# Mutating a minibinder against a RidA family protein

The binder covered a surface made of an exposed strand edge, the face of a neighbouring helix and a polar, partly acidic loop. This surface belonged to a RidA family protein from Betaproteobacteria.

Target sequence: MGVVAPGSRLVFVAGQGGETEDGRLPPDFSGQARQALANLCVALAAAGAEPADVVKLTVLIVDHDETRLRVLGEALDRVWGAAMKPTCTLIPVPRLALDGMLFEVEALAALPA

Starting minibinder of 76 residues: GIEIVLLVRFGGKPVFVLRLSPEKAREVLEKLREVAKDPKKLLELLRENATKLLGEAPDPENLPKTFRIDIITIVD

Structure prediction before any mutation:
Amino acid sequence: MGVVAPGSRLVFVAGQGGETEDGRLPPDFSGQARQALANLCVALAAAGAEPADVVKLTVLIVDHDETRLRVLGEALDRVWGAAMKPTCTLIPVPRLALDGMLFEVEALAALPA
Amino acid sequence: GIEIVLLVRFGGKPVFVLRLSPEKAREVLEKLREVAKDPKKLLELLRENATKLLGEAPDPENLPKTFRIDIITIVD
Repeated sequence: MGVVAPGSRLVFVAGQGGETEDGRLPPDFSGQARQALANLCVALAAAGAEPADVVKLTVLIVDHDETRLRVLGEALDRVWGAAMKPTCTLIPVPRLALDGMLFEVEALAALPA
Repeated sequence: GIEIVLLVRFGGKPVFVLRLSPEKAREVLEKLREVAKDPKKLLELLRENATKLLGEAPDPENLPKTFRIDIITIVD
């Protein structure tokens, strides 16, 4: 859903990488994508938002290919399930902020006034 | 109006949530840079400004050398 009601509070969430609680990155793309979305959910909750409140995603992927596209789709399905997923832009990038990062996601959410 | 939420992670563990005005957030971020290498002052500053604690704060004697702050901006 890309439409926001008048009076909504807009929540802009910093990009989330796939770091686990020990500060390490899973070695594989699927693990990083899954962890990054889990980290996004924690950040949303800190602002009082849930995945259902997200209206836009931007995903940055290192070494993107159609296998990674399917992995992204599966990771999004785990978070949104049967619900309508937010609109999403996927941007292949040469690298992300830290060595070994393969996946980053940022979100825009809308909350009622 | 604009509200800033700082989600502070040690390693990858979410610990502090700070809900602040933009002006206060800028002040806190500047102070965090000043005390970043002093674990006791760092934790004191975060506790003083925290709205919510999501986990147990690390022991200042064993604090990771780095921490991460995720910025969340709420605009109404």

Nothing was measured in a laboratory: both the structures and the effects of mutation were computed. Each mutant was built on the best design so far, called the reference, and compared with it. Target residues are labelled as such, and all others belong to the binder.

## 1. V5Q/G11N

V5, in the binder's first strand, rested on target A46, while the loop residue G11 grazed target E21 and G23. Relative to the reference, V5Q/G11N made a far poorer predicted binder. No reliable pose emerged. Glutamine may have suited the nonpolar helix face badly, or the loop may have needed glycine's flexibility.

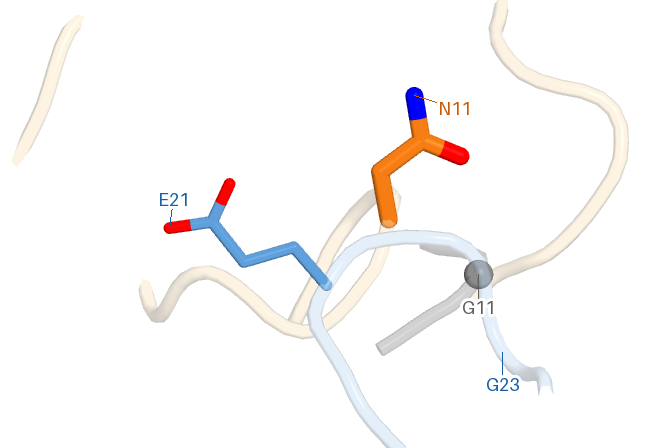
G11N is shown near target E21 and G23, with the old side chain gray, the new one orange and target residues blue. Only one of the repeated predictions is pictured each time, with dashes for its possible hydrogen bonds; only those that persist from model to model count as bonds in the text.

## 2. R68K/I71V

In the fourth strand, R68 formed a salt bridge with target E19, and I71 shared a backbone hydrogen bond with target A14. Following R68K/I71V, the complex was predicted to be about equally stable, and the reference stayed. K68 only brushed target G15 and E19. V71 kept the backbone bond, which requires no particular side chain.

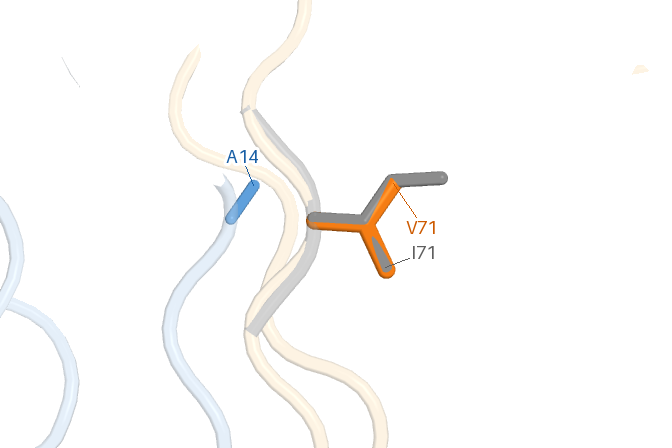
I71V is shown beside target A14.

## 3. R9H/G12Y

Binder R9 hydrogen-bonded to target Q16 and the backbone of target N39, while G12 skimmed target T20, E21 and G23. Applied to this binder, R9H/G12Y yielded far looser predicted binding. Y12 lay against target E19, E21 and G23, but H9 had no steady partner, K13 lost target E21, and the R68 salt bridge disappeared. Histidine probably lacked arginine's reach, and tyrosine may have displaced the loop.

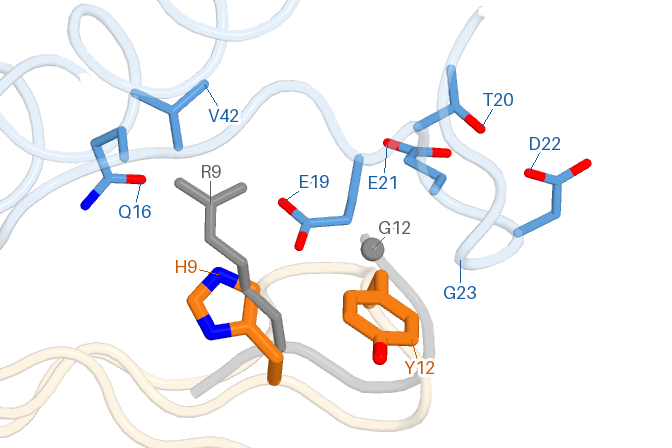
R9H/G12Y is shown with target Q16, E19, E21 and G23.

## 4. G11P/R68E

G11 lay at the edge of the target loop, and R68 paired with target E19. Evaluation of G11P/R68E suggested far poorer predicted binding. The binder could not be placed with confidence. Glutamate would be expected to repel target E19, and proline may have strained the binder's loop.

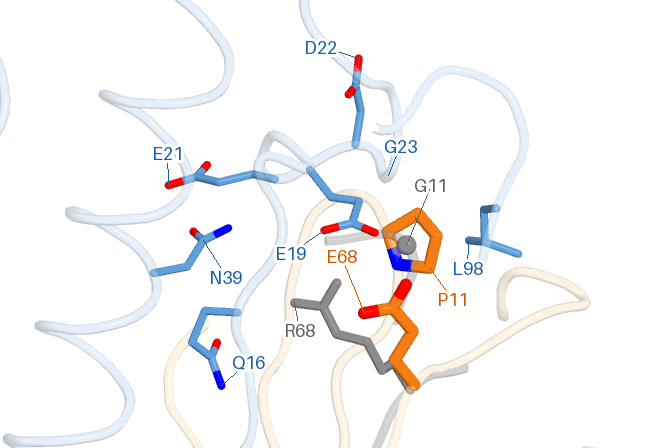
G11P/R68E is shown with target E19, E21 and G23.

## 5. I74F/D76F

I74 sat against target V11 and A47, and the terminal D76 against target R9. Variant I74F/D76F was predicted to lower affinity sharply. No dependable complex was obtained, although a rigid ring at position 74 may have been too large for the space between the target's strand and helix.

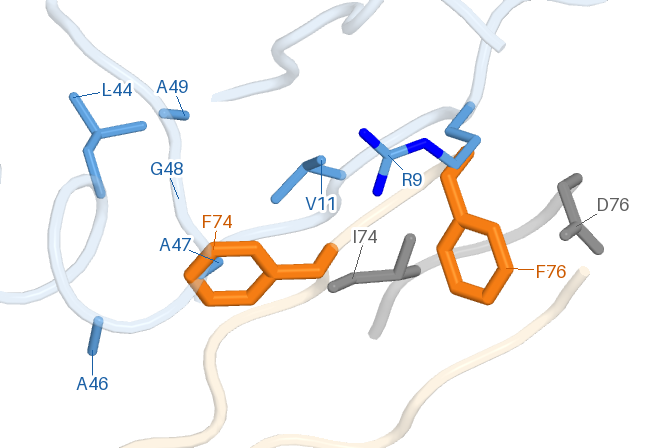
I74F/D76F is laid onto the earlier design's pose, near target R9, V11 and A47.

## 6. R9H/K13Y

Binder R9 linked target Q16 and N39, while K13 lay against target E21 and bonded to its backbone. With R9H/K13Y under evaluation, the model gave a far looser binder than the reference. Its pose was uncertain. Both mutants containing H9 had now fared badly, consistent with a need for arginine's hydrogen bonds, though neither isolated that mutation.

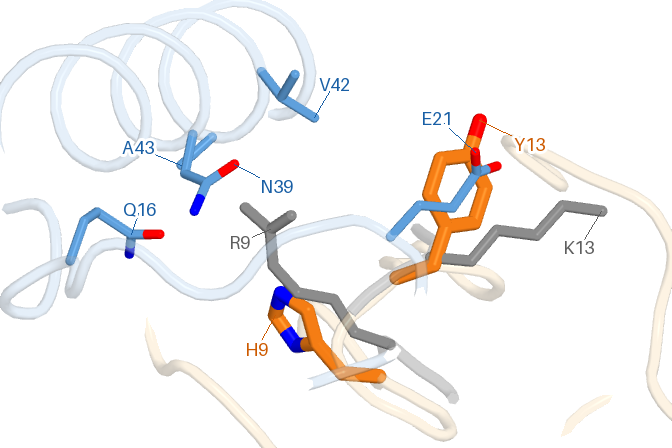
R9H/K13Y is shown with target Q16, E21 and N39.

## 7. I72V/D76T

I72 contacted target V13 and A43, and D76 leaned on target R9. Compared with the reference, I72V/D76T made a poorer predicted binder. V72 kept target V13 but touched target A47 in place of A43, and T76 still met target R9. The smaller valine may have filled the hydrophobic space less well, or the lost negative charge beside the target's arginine may have mattered.

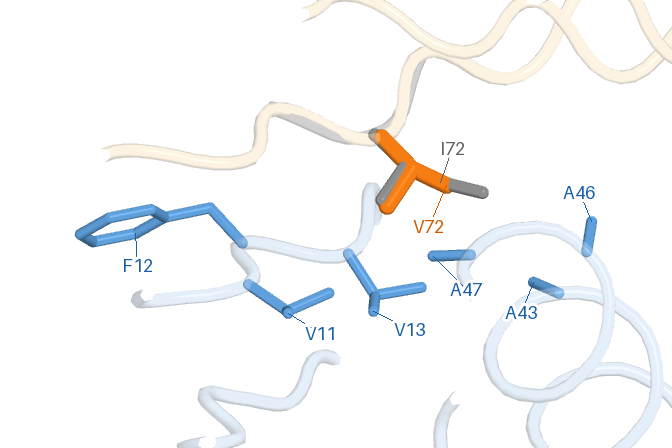
I72V is shown among target V13, A43 and A47.

## 8. G11S/T73M

G11 lightly touched target E21 and G23, and T73 paired its backbone with target F12. After G11S/T73M, the modelled complex was less stable. Yet M73 kept the pairing, and S11 gained backbone hydrogen bonds with target D22 and G23. The contacts did not explain the decline.

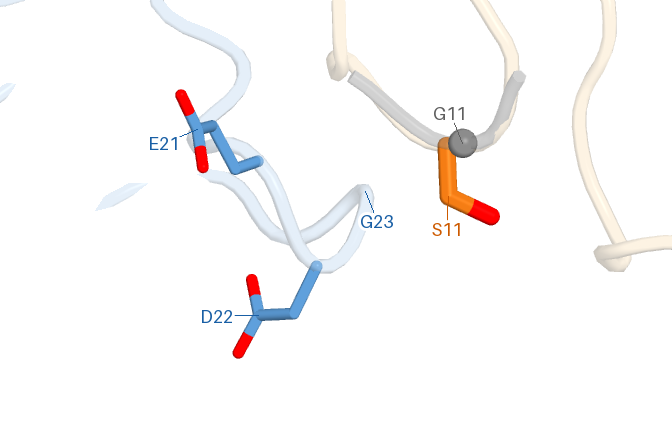
G11S is shown beside target E21, D22 and G23.

## 9. I72M/I74N

I72 nestled against target V13 and A43, and I74 against target V11 and A47. Introducing I72M/I74N yielded a far looser binder in the prediction, with no trustworthy pose. Both mutations removed β-branched residues, which favor strands, and asparagine probably matched the hydrophobic surface poorly.

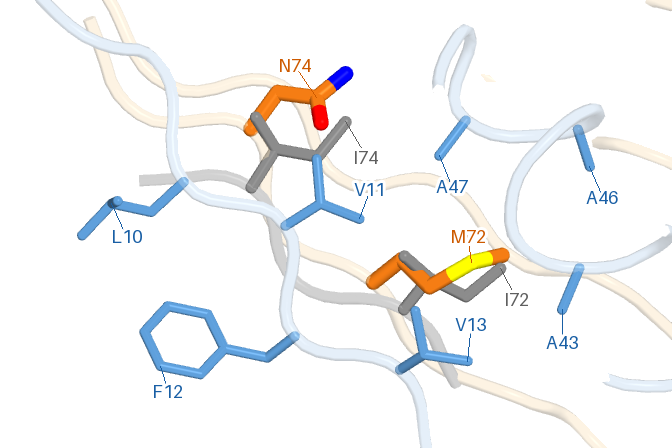
I72M/I74N is shown with target V11, V13, A43 and A47.

## 10. L7E/R68Y

L7 covered target V42 and A43, and R68 supplied the salt bridge to target E19. The calculation for L7E/R68Y suggested far poorer binding. It settled on no clear arrangement. Burying a charge against the helix and removing the positive partner of target E19 were both plausible costs.

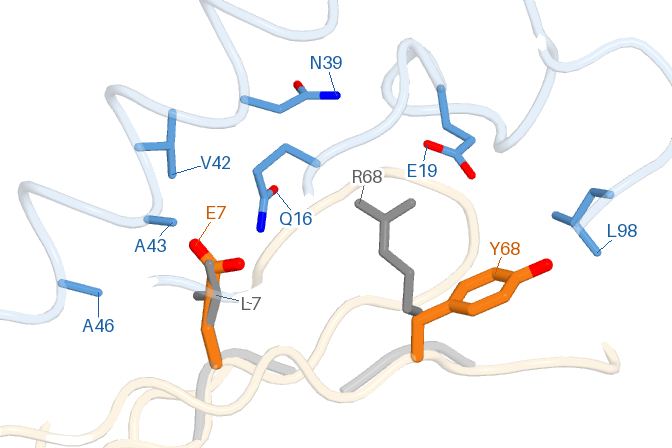
L7E/R68Y is shown with target E19, V42 and A43.

## 11. R68K/D70T

R68 paired with target E19, and D70 hydrogen-bonded to target Q16. Variant R68K/D70T was predicted to enhance affinity and became the reference. K68 and T70 preserved both interactions, I72 gained contact with target A47, and K13 lost its backbone bond to target E21. Threonine favors strands and can hydrogen-bond without bringing negative charge near an acidic loop. That may explain the gain, since R68K had appeared in a neutral pair, but neither mutation was tested alone.

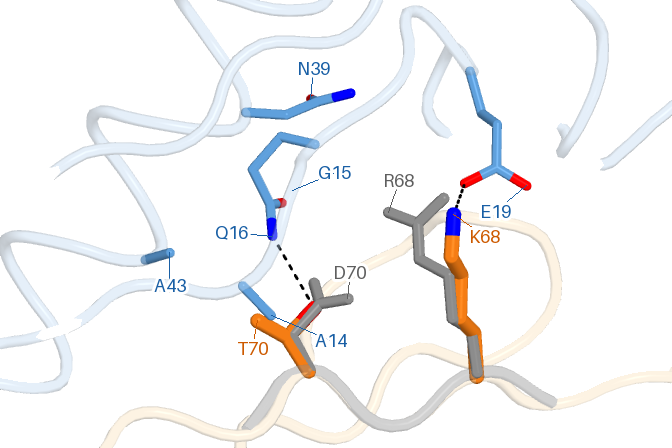
R68K/D70T is shown with target Q16 and E19.

## 12. F10L/A57P

F10, in the first strand, grazed target E21, whereas the loop residue A57 had no steady target contact. When F10L/A57P was evaluated, the result was a tighter predicted binder than the reference, and both mutations were carried forward. Neither new residue touched the target steadily, and K13 no longer rested on target E21. The contacts offered no explanation, though proline may have stiffened the binder.

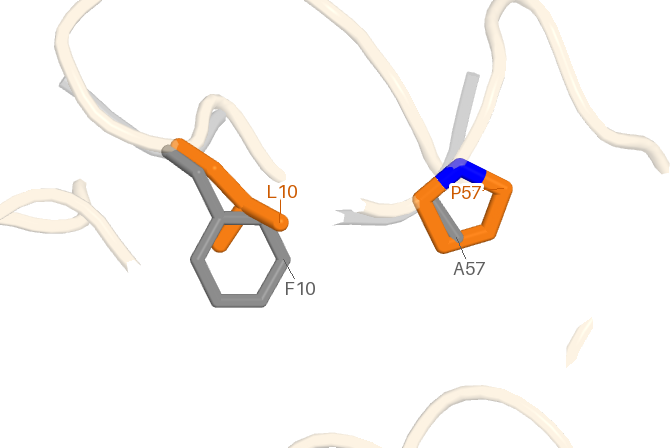
F10L/A57P is shown, with no target residue near enough to draw.

## 13. T70M/T73L

T70 hydrogen-bonded to target Q16, and the T73 backbone to that of target F12. Relative to the new reference, T70M/T73L made a far poorer predicted binder. L73 kept the backbone bond and added packing against target F12, but M70 only brushed target A14 and Q16. Losing a hydrogen bond and two strand-favoring threonines probably outweighed the added packing.

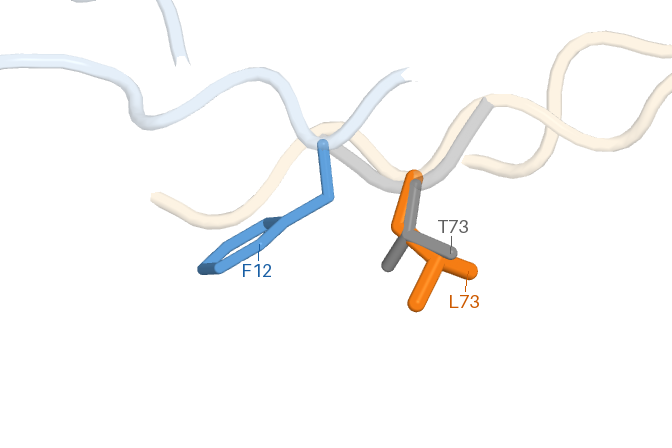
T73L is shown beside target F12.

## 14. G11H/I74L

In this reference, G11 shared a backbone hydrogen bond with target G23, and I74 rested on target V11. Following G11H/I74L, the computed complex was less stable. H11 kept its bond, but L74 met target R9 instead of V11. D76 gained a salt bridge with target R9, which also came close to the positive binder R19. Lost hydrophobic packing, charge repulsion or the loss of glycine could each have contributed.

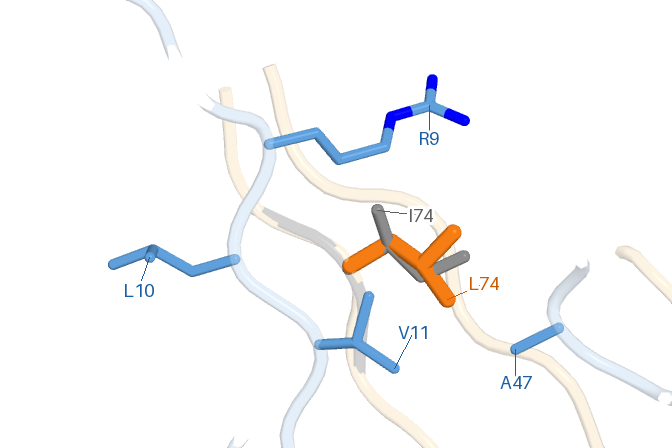
I74L is shown with target R9, V11 and A47.

## 15. T70L/V75F

T70 bonded to target Q16, while V75 paired its backbone with target L10 and lay against target F12. Applied to the reference, T70L/V75F yielded far looser predicted binding. F75 retained both contacts. L70 packed against target A14 and Q16 without the hydrogen bond, and I71 lost its backbone bond to target A14, suggesting that the added bulk had disturbed strand pairing.

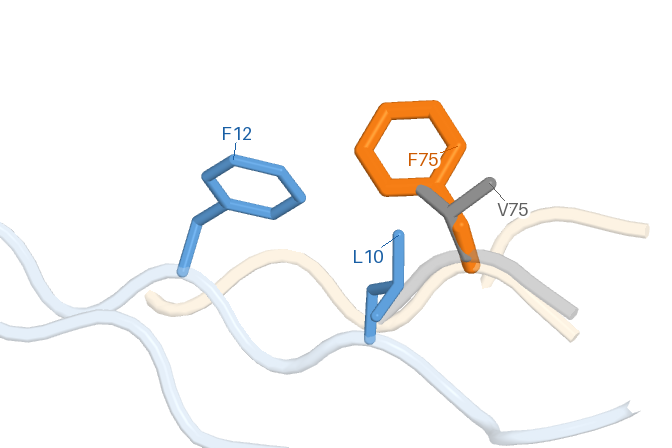
V75F is shown beside target L10 and F12.

## 16. R19F/K68R

R19, in the second strand, skimmed target A46 and A47, and K68 paired with target E19. Modelling R19F/K68R suggested essentially unchanged binding, so the reference was retained. F19 remained peripheral and R68 kept the salt bridge, although V5 lost target A46. Either positive side chain seemed to serve at position 68.

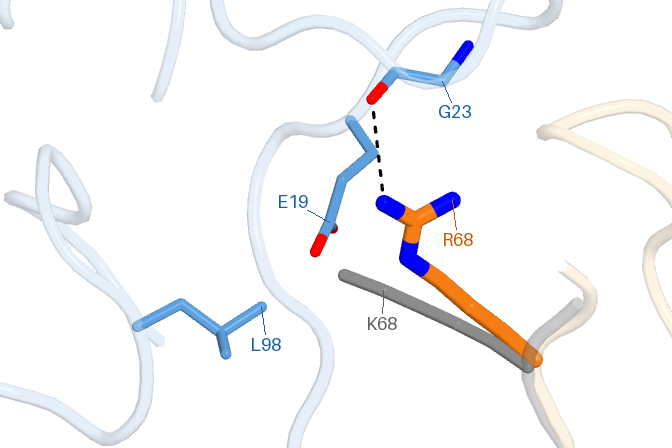
K68R is shown with target E19, G23 and L98.

## 17. R9L/V75Y

Binder R9 bonded to target Q16 and N39, and V75 engaged target L10 and F12. Variant R9L/V75Y was classed as greatly lowering predicted affinity. Y75 preserved its contacts, but L9 found no steady partner, G11 lost its bond to target G23, and V17 left target A46. Leucine's inability to replace arginine's hydrogen bonds was a likely cause, although the ring at position 75 may also have cost something.

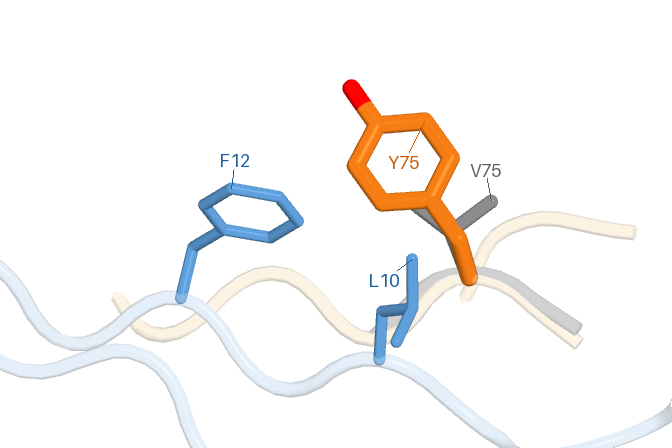
V75Y is shown beside target L10 and F12.

## 18. L7V/T73F

L7 lay on target V42 and A43, and T73 paired with the backbone of target F12. Assessed together, L7V/T73F gave a looser predicted binder than the reference. F73 kept the pairing and packed against target F12, but V7 scarcely reached target A43 and A46. Binder R9 lost its bond to target Q16, as did G11 to target G23, and R19 approached the like-charged target R9. The altered side-chain sizes may have shifted the binder.

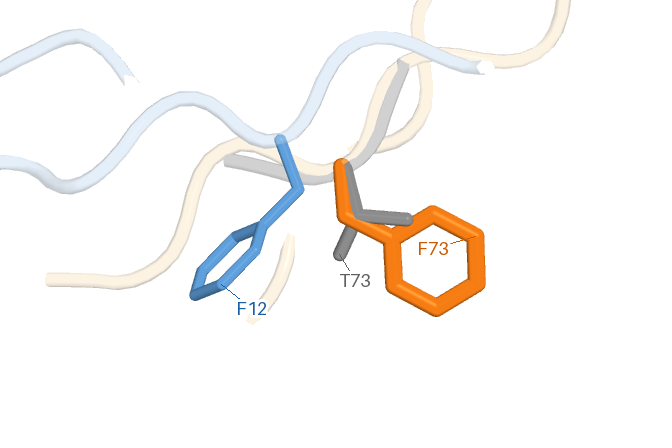
T73F is shown beside target F12.

## 19. G12N/P14F

G12 grazed target T20, E21 and G23, and P14 rested on target V42. Against the reference, G12N/P14F made a far poorer predicted binder. N12 contacted target E21, but F14 had no steady target contact, and binder R9 and G11 lost their hydrogen bonds to the target. Replacing glycine and proline probably reshaped the turn that positioned those residues.

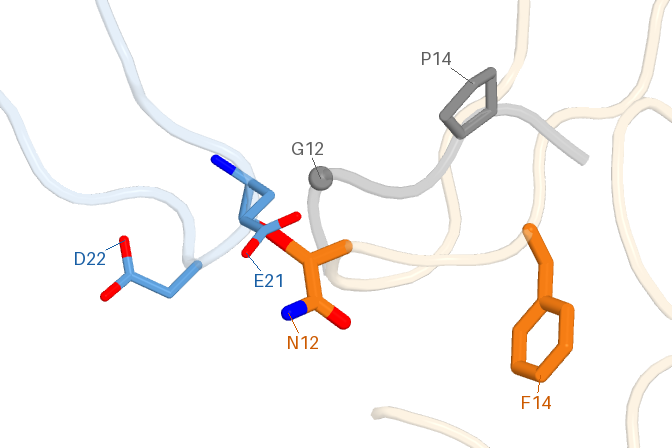
G12N/P14F is shown near target E21 and D22, with the old binder laid onto the new pose.

## The final design

The best design was mutant 12, which carried F10L/A57P/R68K/D70T and was predicted to bind far better than the starting design, in a confidently modelled complex.

Final sequence: GIEIVLLVRLGGKPVFVLRLSPEKAREVLEKLREVAKDPKKLLELLRENATKLLGEPPDPENLPKTFKITIITIVD

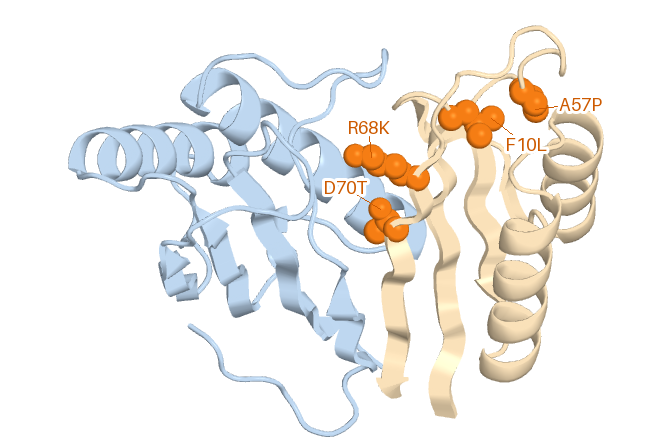
The whole final complex is shown with the target pale blue, the binder pale orange and the side chains that differ from the start as orange spheres.

## What this target wanted from a binder

Because mutations came in pairs, preferences at single positions remained inferences. The predictions favored a strand whose backbone at positions 71, 73 and 75 paired with target A14, F12 and L10. β-branched residues suited these positions, and every mutant with a larger side chain at 73 or 75 fared worse. They also favored compact hydrophobic packing, with V5, L7, P14 and V17 on the target helix, I72 between strand and helix, and I74 on target V11.

At the polar end, the predictions favored arginine at binder position 9 to reach target Q16 and N39, threonine at 70 to bond with target Q16, and lysine or arginine at 68 opposite target E19. The best design also kept the glycines at 11 and 12 and the aspartate at 76, with leucine at 10 and proline at 57 making no steady target contact.

The changes to avoid, on these predictions, were polar residues on the hydrophobic face, large nonpolar residues at 70, loss of the positive residues at 9 or 68, and replacement of the turn's glycines or P14. A new contact was no guarantee of better predicted binding, especially when existing hydrogen bonds were lost with it.